User: Which surface of the target does this minibinder cover? The target is a bacterial carrier domain-containing protein, possibly just one domain of it.

Target: MATELTPTEKIIRDFLLEEILYDKQLADLGPQDLLLENELMDSISIMQTVAFCEQIFEISIPEEELLPDHFENIRAISQLVERQLADKRASQ

Starting binder: SREEIEATIRAIEADLVSLMGEYLRIDKVRIAVREASGIPEEEEEEVAEKAAGPAGGELRVLHRQLQALARQIDVLIKDYDAAKRLL

Backbone model:
């Protein structure tokens, strides 16, 4: 239940484990595991994650959304992505 | 006071938005320069470090700008977290 990831969360998790956190010896990441408070991510990894999400989900993340709270955990990142997907669909 | 802490957080948020936006903008320029010059992604760091050719010189400048922004942003993230803990 709490360990079930949405499709968006799975994509983000796989990216983080494979490209960002590969040297941290993490077997998995849950959707609410802290990324910033545990210093697993920094400014560069946030930006790499933004670039990945923009490319893979074909969205543009507004500058005003680039706040630490939105990158606290996988669920927060996924919610940001889903908001941008919904906004893109509504602006059609 | 809570009001002062909240004002500090808002100021940090504004700075973060500005610096992260600038970072992303410069990063897109970096990618465009690399791709236009035919430099493989895995060679970019060395080419920029050596300032090899006109593209290498451009990439070196962009890398330095991105590194300076990243350092500033990292400081602000720490200040943000510290301010949030005071609430």
């Amino acid at each position: 239940m709490a360990t079930e990831l949405t499709p968006t969360e799975k994509i983000i998790r796989d990216f983080l484990l494979e490209e960002i956190l590969y040297d941290k010896q993490l077997a998995d990441l849950g959707p609410q595991d802290l990324l910033l408070e545990n210093e697993l991510m920094d400014s560069i990894s946030i930006m790499q994650t933004v670039a990945f999400c923009e490319q893979i989900f074909e969205i543009s993340i507004p500058e005003e959304e680039l706040l630490p709270d939105h990158f606290e955990n996988i669920r927060a990142i996924s919610q940001l992505v889903e908001r941008q997907l919904a906004d893109k669909r509504a602006s059609q | 006071s809570r009001e002062e802490i909240e004002a500090t957080i808002r100021a940090i948020e504004a700075d973060l938005v500005s610096l992260m936006g600038e970072y992303l903008r410069i990063d897109k320029v970096r990618i465009a320069v690399r791709e236009a010059s035919g430099i493989p992604e895995e060679e970019e760091e060395e080419v920029a470090e050596k300032a090899a050719g006109p593209a290498g010189g451009e990439l070196r400048v962009l890398h330095r700008q991105l590194q300076a922004l990243a350092r500033q942003i990292d400081v602000l993230i720490k200040d943000y977290d510290a301010a949030k803990r005071l609430l």

Reply: It covers a helix bearing target S43, I44 and M47, and an acidic and hydrophobic stretch from E63 to D69. Binder helix 1 lies against M47 and that stretch, while helix 3 meets S43, I44, P68 and D69. Every structure and binding outcome here is computed, not measured. Mutations are always in the binder, and each variant is compared with the reference, the best design so far.

User: Can I order A70->L/I77->V without worrying about losing binding?

Reply: No, predicted binding drops sharply. Leucine 70 keeps alanine's backbone hydrogen bond to target S43 and its contact with I44, and also presses against S43. Valine 77 loses isoleucine's contact with S43. Crowding at one position or a gap at the other could be responsible.

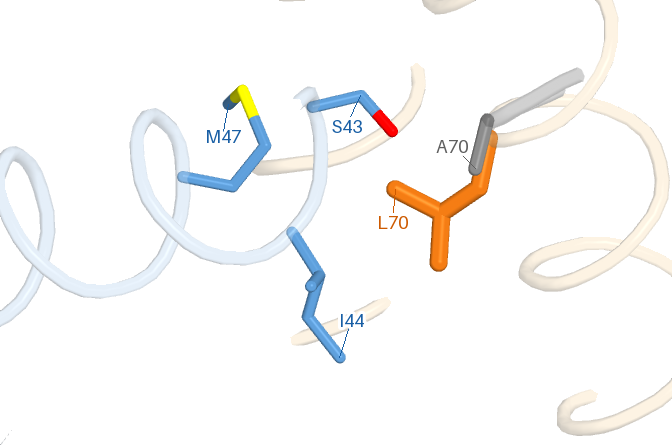
A70->L beside target S43, I44 and M47, with the old side chain gray, the new one orange and target residues blue. In every panel, a dashed line is a polar contact in that particular model; the discussion ignores those that don't recur across predictions.

User: Is L16->T/L24->P neutral for binding?

Reply: No, it is predicted to be detrimental. The leucines rest on target P68 and M47 respectively. Threonine only grazes L66 and P68, and proline makes no lasting contact. Lost hydrophobic packing is a likely cause, and proline may also disturb helix 1.

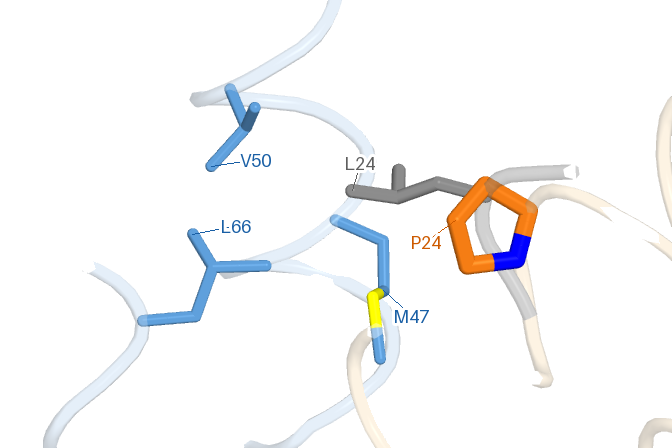
L24->P with target M47, V50 and L66.

User: Does L16->N/L24->E gain affinity?

Reply: No, it reduces predicted affinity. Asparagine trades packing on target P68 for a hydrogen bond to the L66 backbone. Glutamate gives up M47 and sits near the like-charged E54. One new hydrogen bond apparently cannot offset that repulsion and the loss of both leucines.

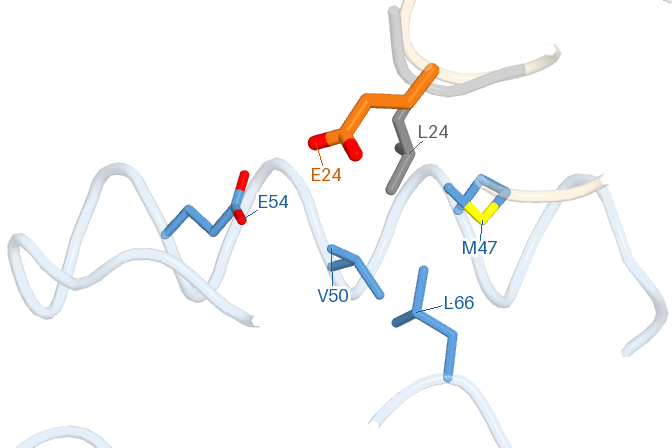
L24->E with target M47, V50, E54 and L66.

User: Is I73->A/D74->R favourable for binding?

Reply: No, it is strongly unfavourable in the prediction, with no reliable bound arrangement. In the reference, binder I73 packs against target S43, and D74 hydrogen-bonds to that serine's side chain and backbone. Arginine might seem a better neighbour for target D42, but losing this fit around S43 probably matters more.

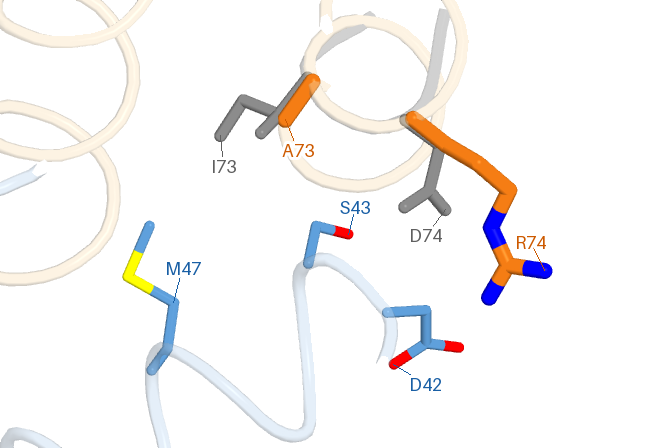
D74->R and I73->A laid onto the reference pose, with target D42, S43 and M47.

User: Is D74->E/Y80->R safe to order?

Reply: No, binding likely drops. Glutamate touches target D42 and keeps the hydrogen bond to the S43 backbone, but loses the other one to S43. Arginine stays on P68 and replaces tyrosine's hydrogen bond to D69 with a salt bridge. Binder K28 also pairs with target E54, yet the extra carbon at 74 may spoil a more valuable geometry.

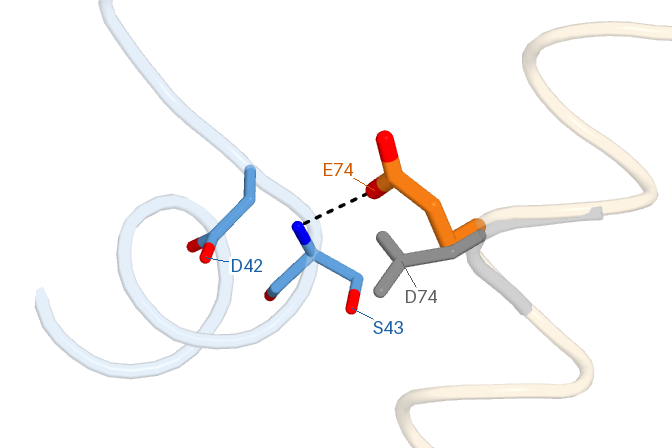
D74->E with target D42 and S43.

User: Is E13->V/D74->E a neutral change?

Reply: No, the predicted loss is large, and the binder's placement becomes uncertain. Binder E13 normally lies against target L67. The previous variant still docks with glutamate 74, which casts suspicion on the short, branched valine, though the two variants also differ at 80.

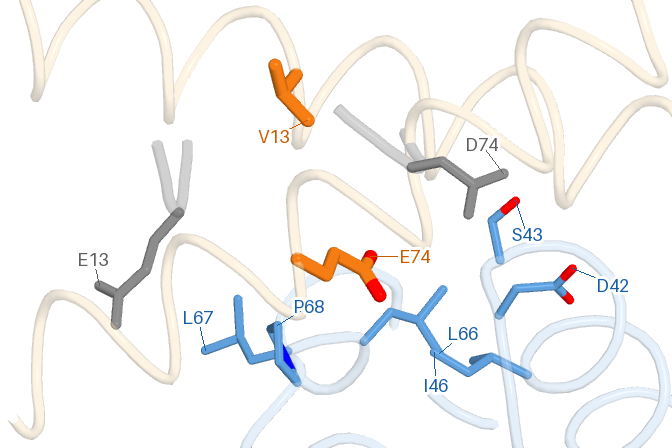
D74->E and E13->V laid onto the reference pose, with target D42, S43, I46, L66, L67 and P68.

User: Does M20->N/A70->F raise affinity?

Reply: No, predicted affinity falls steeply, and no dependable pose emerges. Binder M20 spans target M47 and L66, a greasy surface ill suited to asparagine. Phenylalanine adds a ring where alanine sits close to target S43 and I44. As with leucine there, crowding is plausible but not isolated.

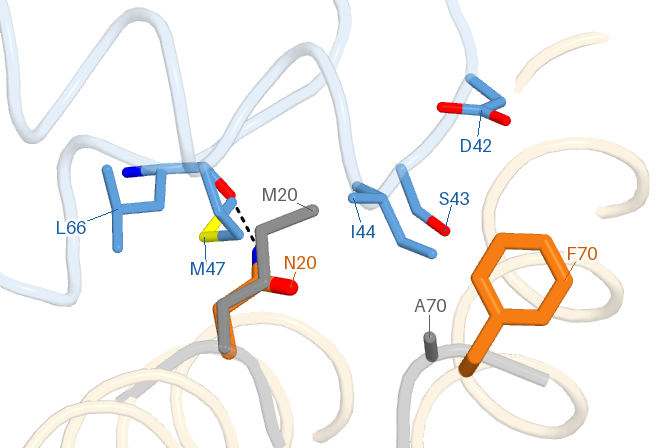
A70->F and M20->N with target D42, S43, I44, M47 and L66.

User: Would G21->H/Y80->K favour binding?

Reply: No, it is predicted to be unfavourable. Histidine leans on target E63, which glycine only brushes, and binder R25 loses its salt bridge to E63. Lysine pairs with target D69 but gives up tyrosine's packing on P68. Either loss could contribute.

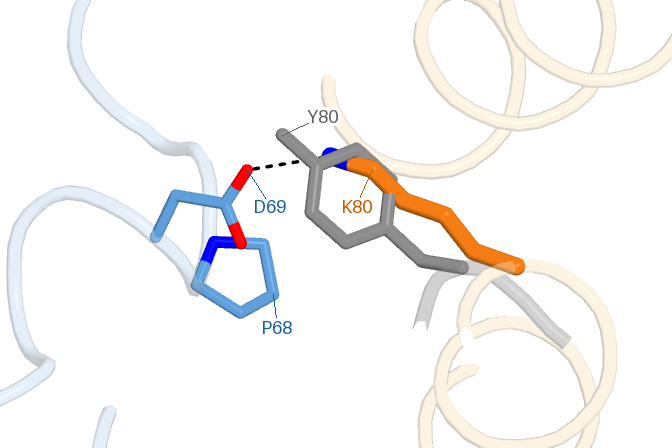
Y80->K with target P68 and D69.

User: Can I order G21->E/K84->R and expect to keep binding?

Reply: No, expect a large drop. Arginine preserves lysine's salt bridge to target D69. Glutamate, however, puts negative charge against target E63, and the bridge from binder R25 disappears again. That makes position 21 the likelier culprit.

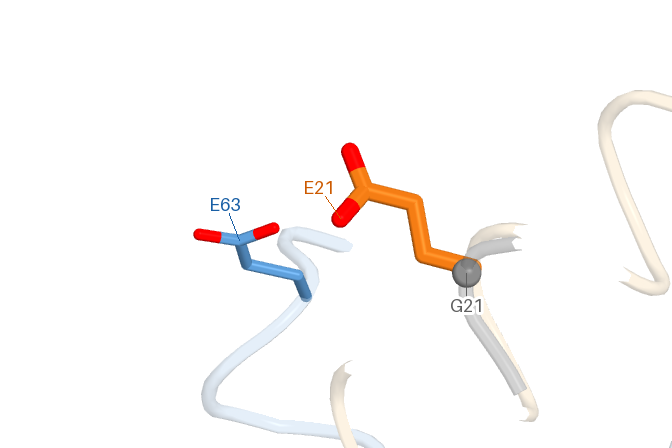
G21->E with target E63.

User: Is G21->V/K84->T neutral?

Reply: No, it is modelled as detrimental. Threonine loses the salt bridge to target D69, while valine presses on E63 and binder R25 again loses its partner. Every replacement of G21 accompanies that loss, suggesting glycine leaves room for the pair to form.

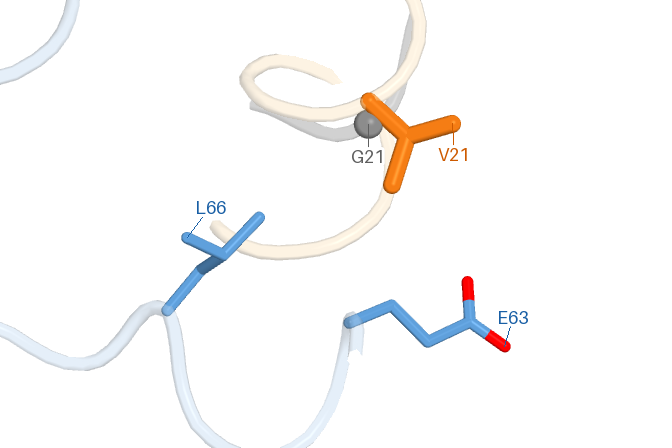
G21->V with target E63 and L66.

User: Is E13->L/Y23->E a gain in affinity?

Reply: No, computed affinity is far lower, and the complex has no trustworthy pose. Tyrosine's ring covers target M47, where a carboxylate is a poor substitute. Leucine looks compatible with target L67, which binder E13 touches, so simple contact chemistry does not explain any part it plays.

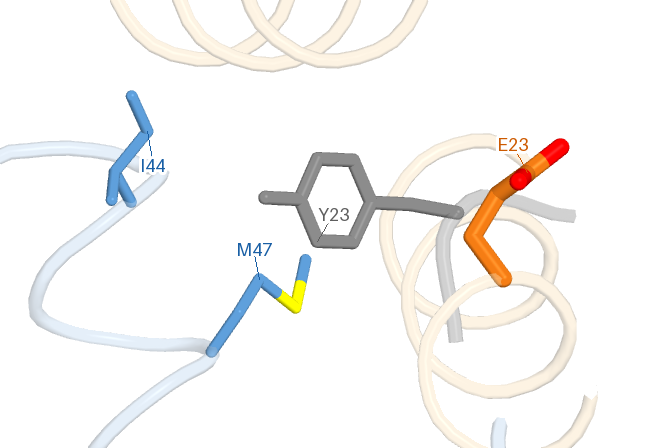
Y23->E laid onto the reference pose, with target I44 and M47.

User: Is V17->Y/K84->A a favourable change?

Reply: No, it is predicted to be very unfavourable, with no well-defined docking. Valine fits against target E63 and E64, where tyrosine may be too large. Alanine cannot bridge to target D69, but the threonine 84 variant loses that bridge and still docks, so tyrosine is the stronger suspect.

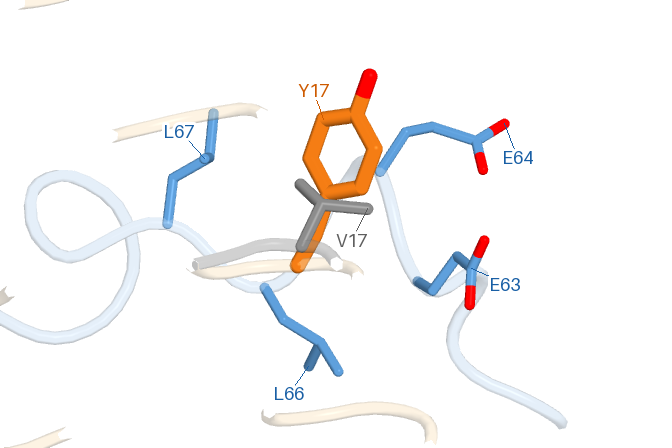
V17->Y with target E63, E64, L66 and L67.

User: Could I order R71->D/D81->R without risking binding?

Reply: Yes, binding should improve, and this variant becomes the reference. Neither original residue holds a contact with the target, nor does the new aspartate. Arginine 81 forms salt bridges with target E37 and E72. Reversing a negative charge near these acids probably helps, though position 71 may contribute indirectly.

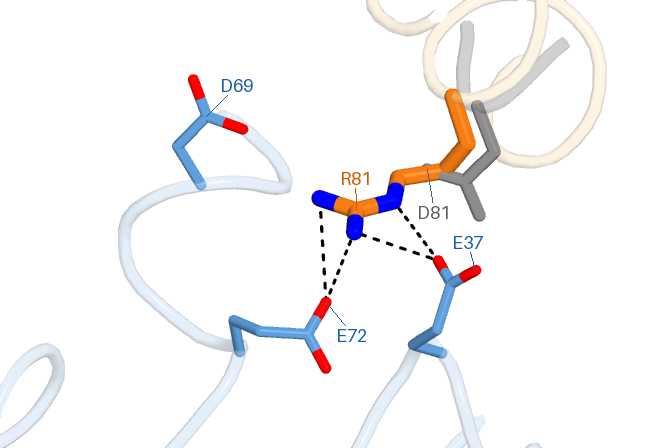
D81->R with target E37, D69 and E72.

User: Is E13->Q/I77->W neutral for binding?

Reply: No, it is predicted to be highly detrimental. Glutamine keeps the contact with target L67. Tryptophan trades S43 for target L36, I46, L67, P68 and F71, but binder L16 loses P68, R25 loses E63, and Y80 stops packing on D69. Despite its many contacts, the ring may wedge the interface apart.

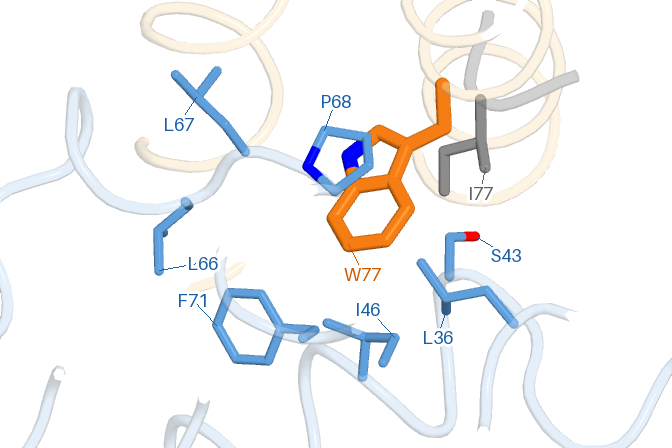
I77->W with target L36, S43, I46, L66, L67, P68 and F71.

User: Does S18->R/Y80->H gain affinity?

Reply: Yes, predicted affinity improves, and both mutations join the reference. Position 18 has no stable target contact before or after. Histidine keeps a ring on target P68 but loses tyrosine's contacts with D69. The contacts do not explain the gain, although added positive charge may suit this acidic target.

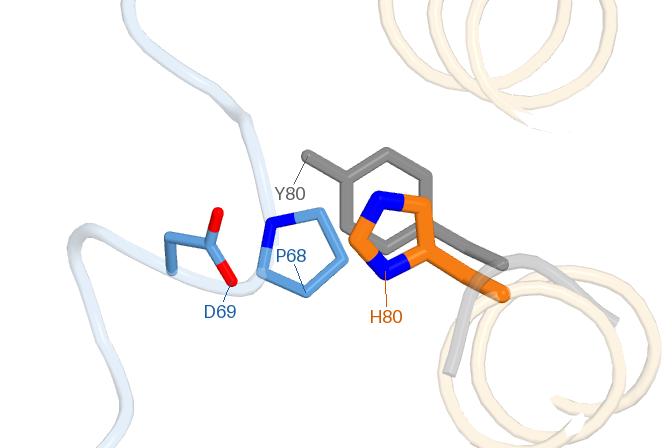
Y80->H with target P68 and D69.

User: Is I73->V/I77->L favourable?

Reply: Yes, the prediction is favourable, making this the reference. Valine keeps isoleucine's contact with target S43, while leucine extends from S43 to I46 and P68. Binder L24 gains target V50 and K28 pairs with E54, though R81 loses packing on E37. Leucine's shape seems to give the reach valine lacks at 77 without tryptophan's bulk, but the smaller residue 73 may also help.

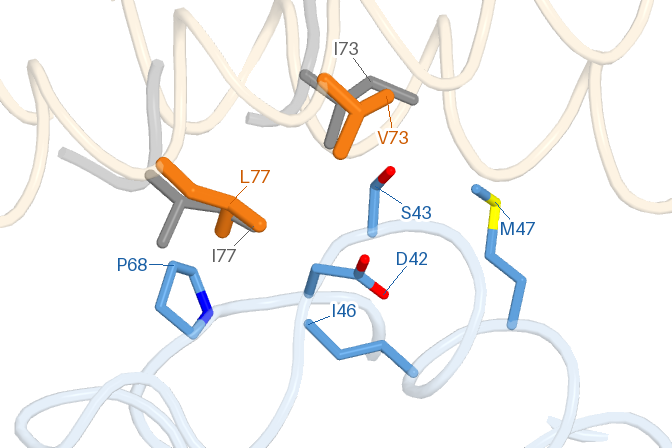
I77->L and I73->V with target D42, S43, I46, M47 and P68.

User: Can I order I5->T/H80->N without losing binding?

Reply: Yes, binding should hold about steady, so the reference stays. Neither residue at 5 engages the target. Asparagine only skims target P68, where histidine packs, and binder E13 picks up a contact with that proline. A ring at 80 appears dispensable in this setting.

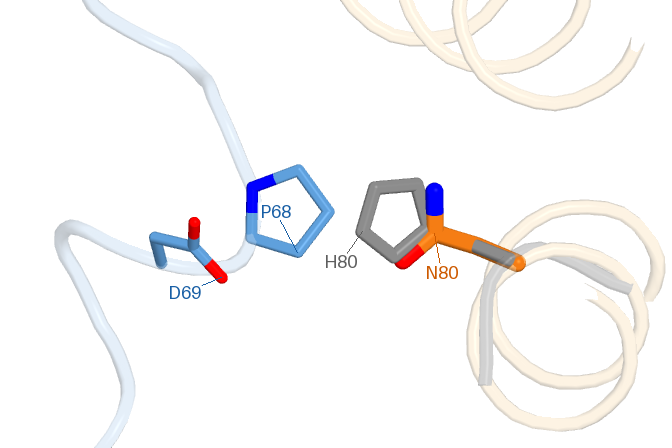
H80->N with target P68 and D69.

User: Is M20->R/D74->T a neutral change?

Reply: No, predicted binding is much weaker, with no credible pose. Arginine brings charge to methionine's hydrophobic spot between target M47 and L66. Threonine removes the carboxylate that hydrogen-bonds to target S43. Either could be damaging.

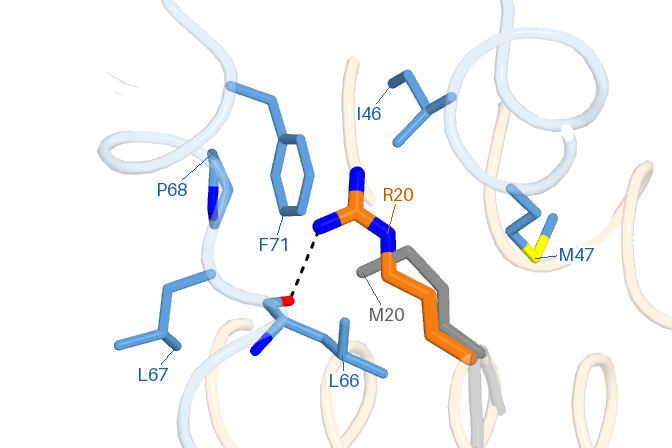
M20->R with target I46, M47, L66, L67, P68 and F71.

User: Which design comes out best overall?

Reply: The one carrying S18->R/R71->D/I73->V/I77->L/Y80->H/D81->R. Its predicted binding is far better than the starting design's, and its interface is modelled with confidence.

Final binder: SREEIEATIRAIEADLVRLMGEYLRIDKVRIAVREASGIPEEEEEEVAEKAAGPAGGELRVLHRQLQALADQVDVLLKDHRAAKRLL

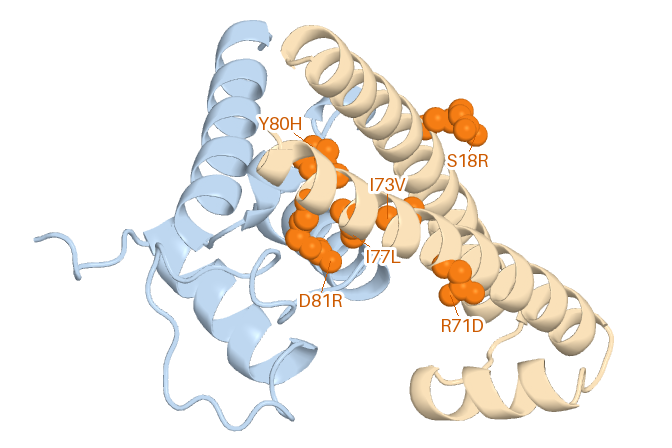
The whole final complex, with the target pale blue, the binder pale orange and side chains that differ from the start as orange spheres.

User: What does this target want from a binder?

Reply: The predictions favour hydrophobic side chains along binder helix 1: L16 on target P68, M20 on M47 and L66, Y23 on M47, and L24 on M47, V50 and L66. They also favour keeping E13 against target L67 and a compact V17 against E63 and E64. Around target S43, helix 3 does best with a small A70, a modest V73, the hydrogen-bonding D74, and L77 reaching to I46 and P68. Position 80 accepts histidine or asparagine.

At the edges, positive residues suit the target's acids: binder R25 pairs with E63, K28 with E54, and K84 with D69. Arginine 81 arrives with a predicted gain, although its salt bridges do not persist in the final model.

The predictions argue against bulk at binder 17 and 70, tryptophan at 77, replacing G21 or D74, polar residues on the hydrophobic patch, and acids facing target E54 or E63. Because the mutations come in pairs, each single-position preference remains an inference.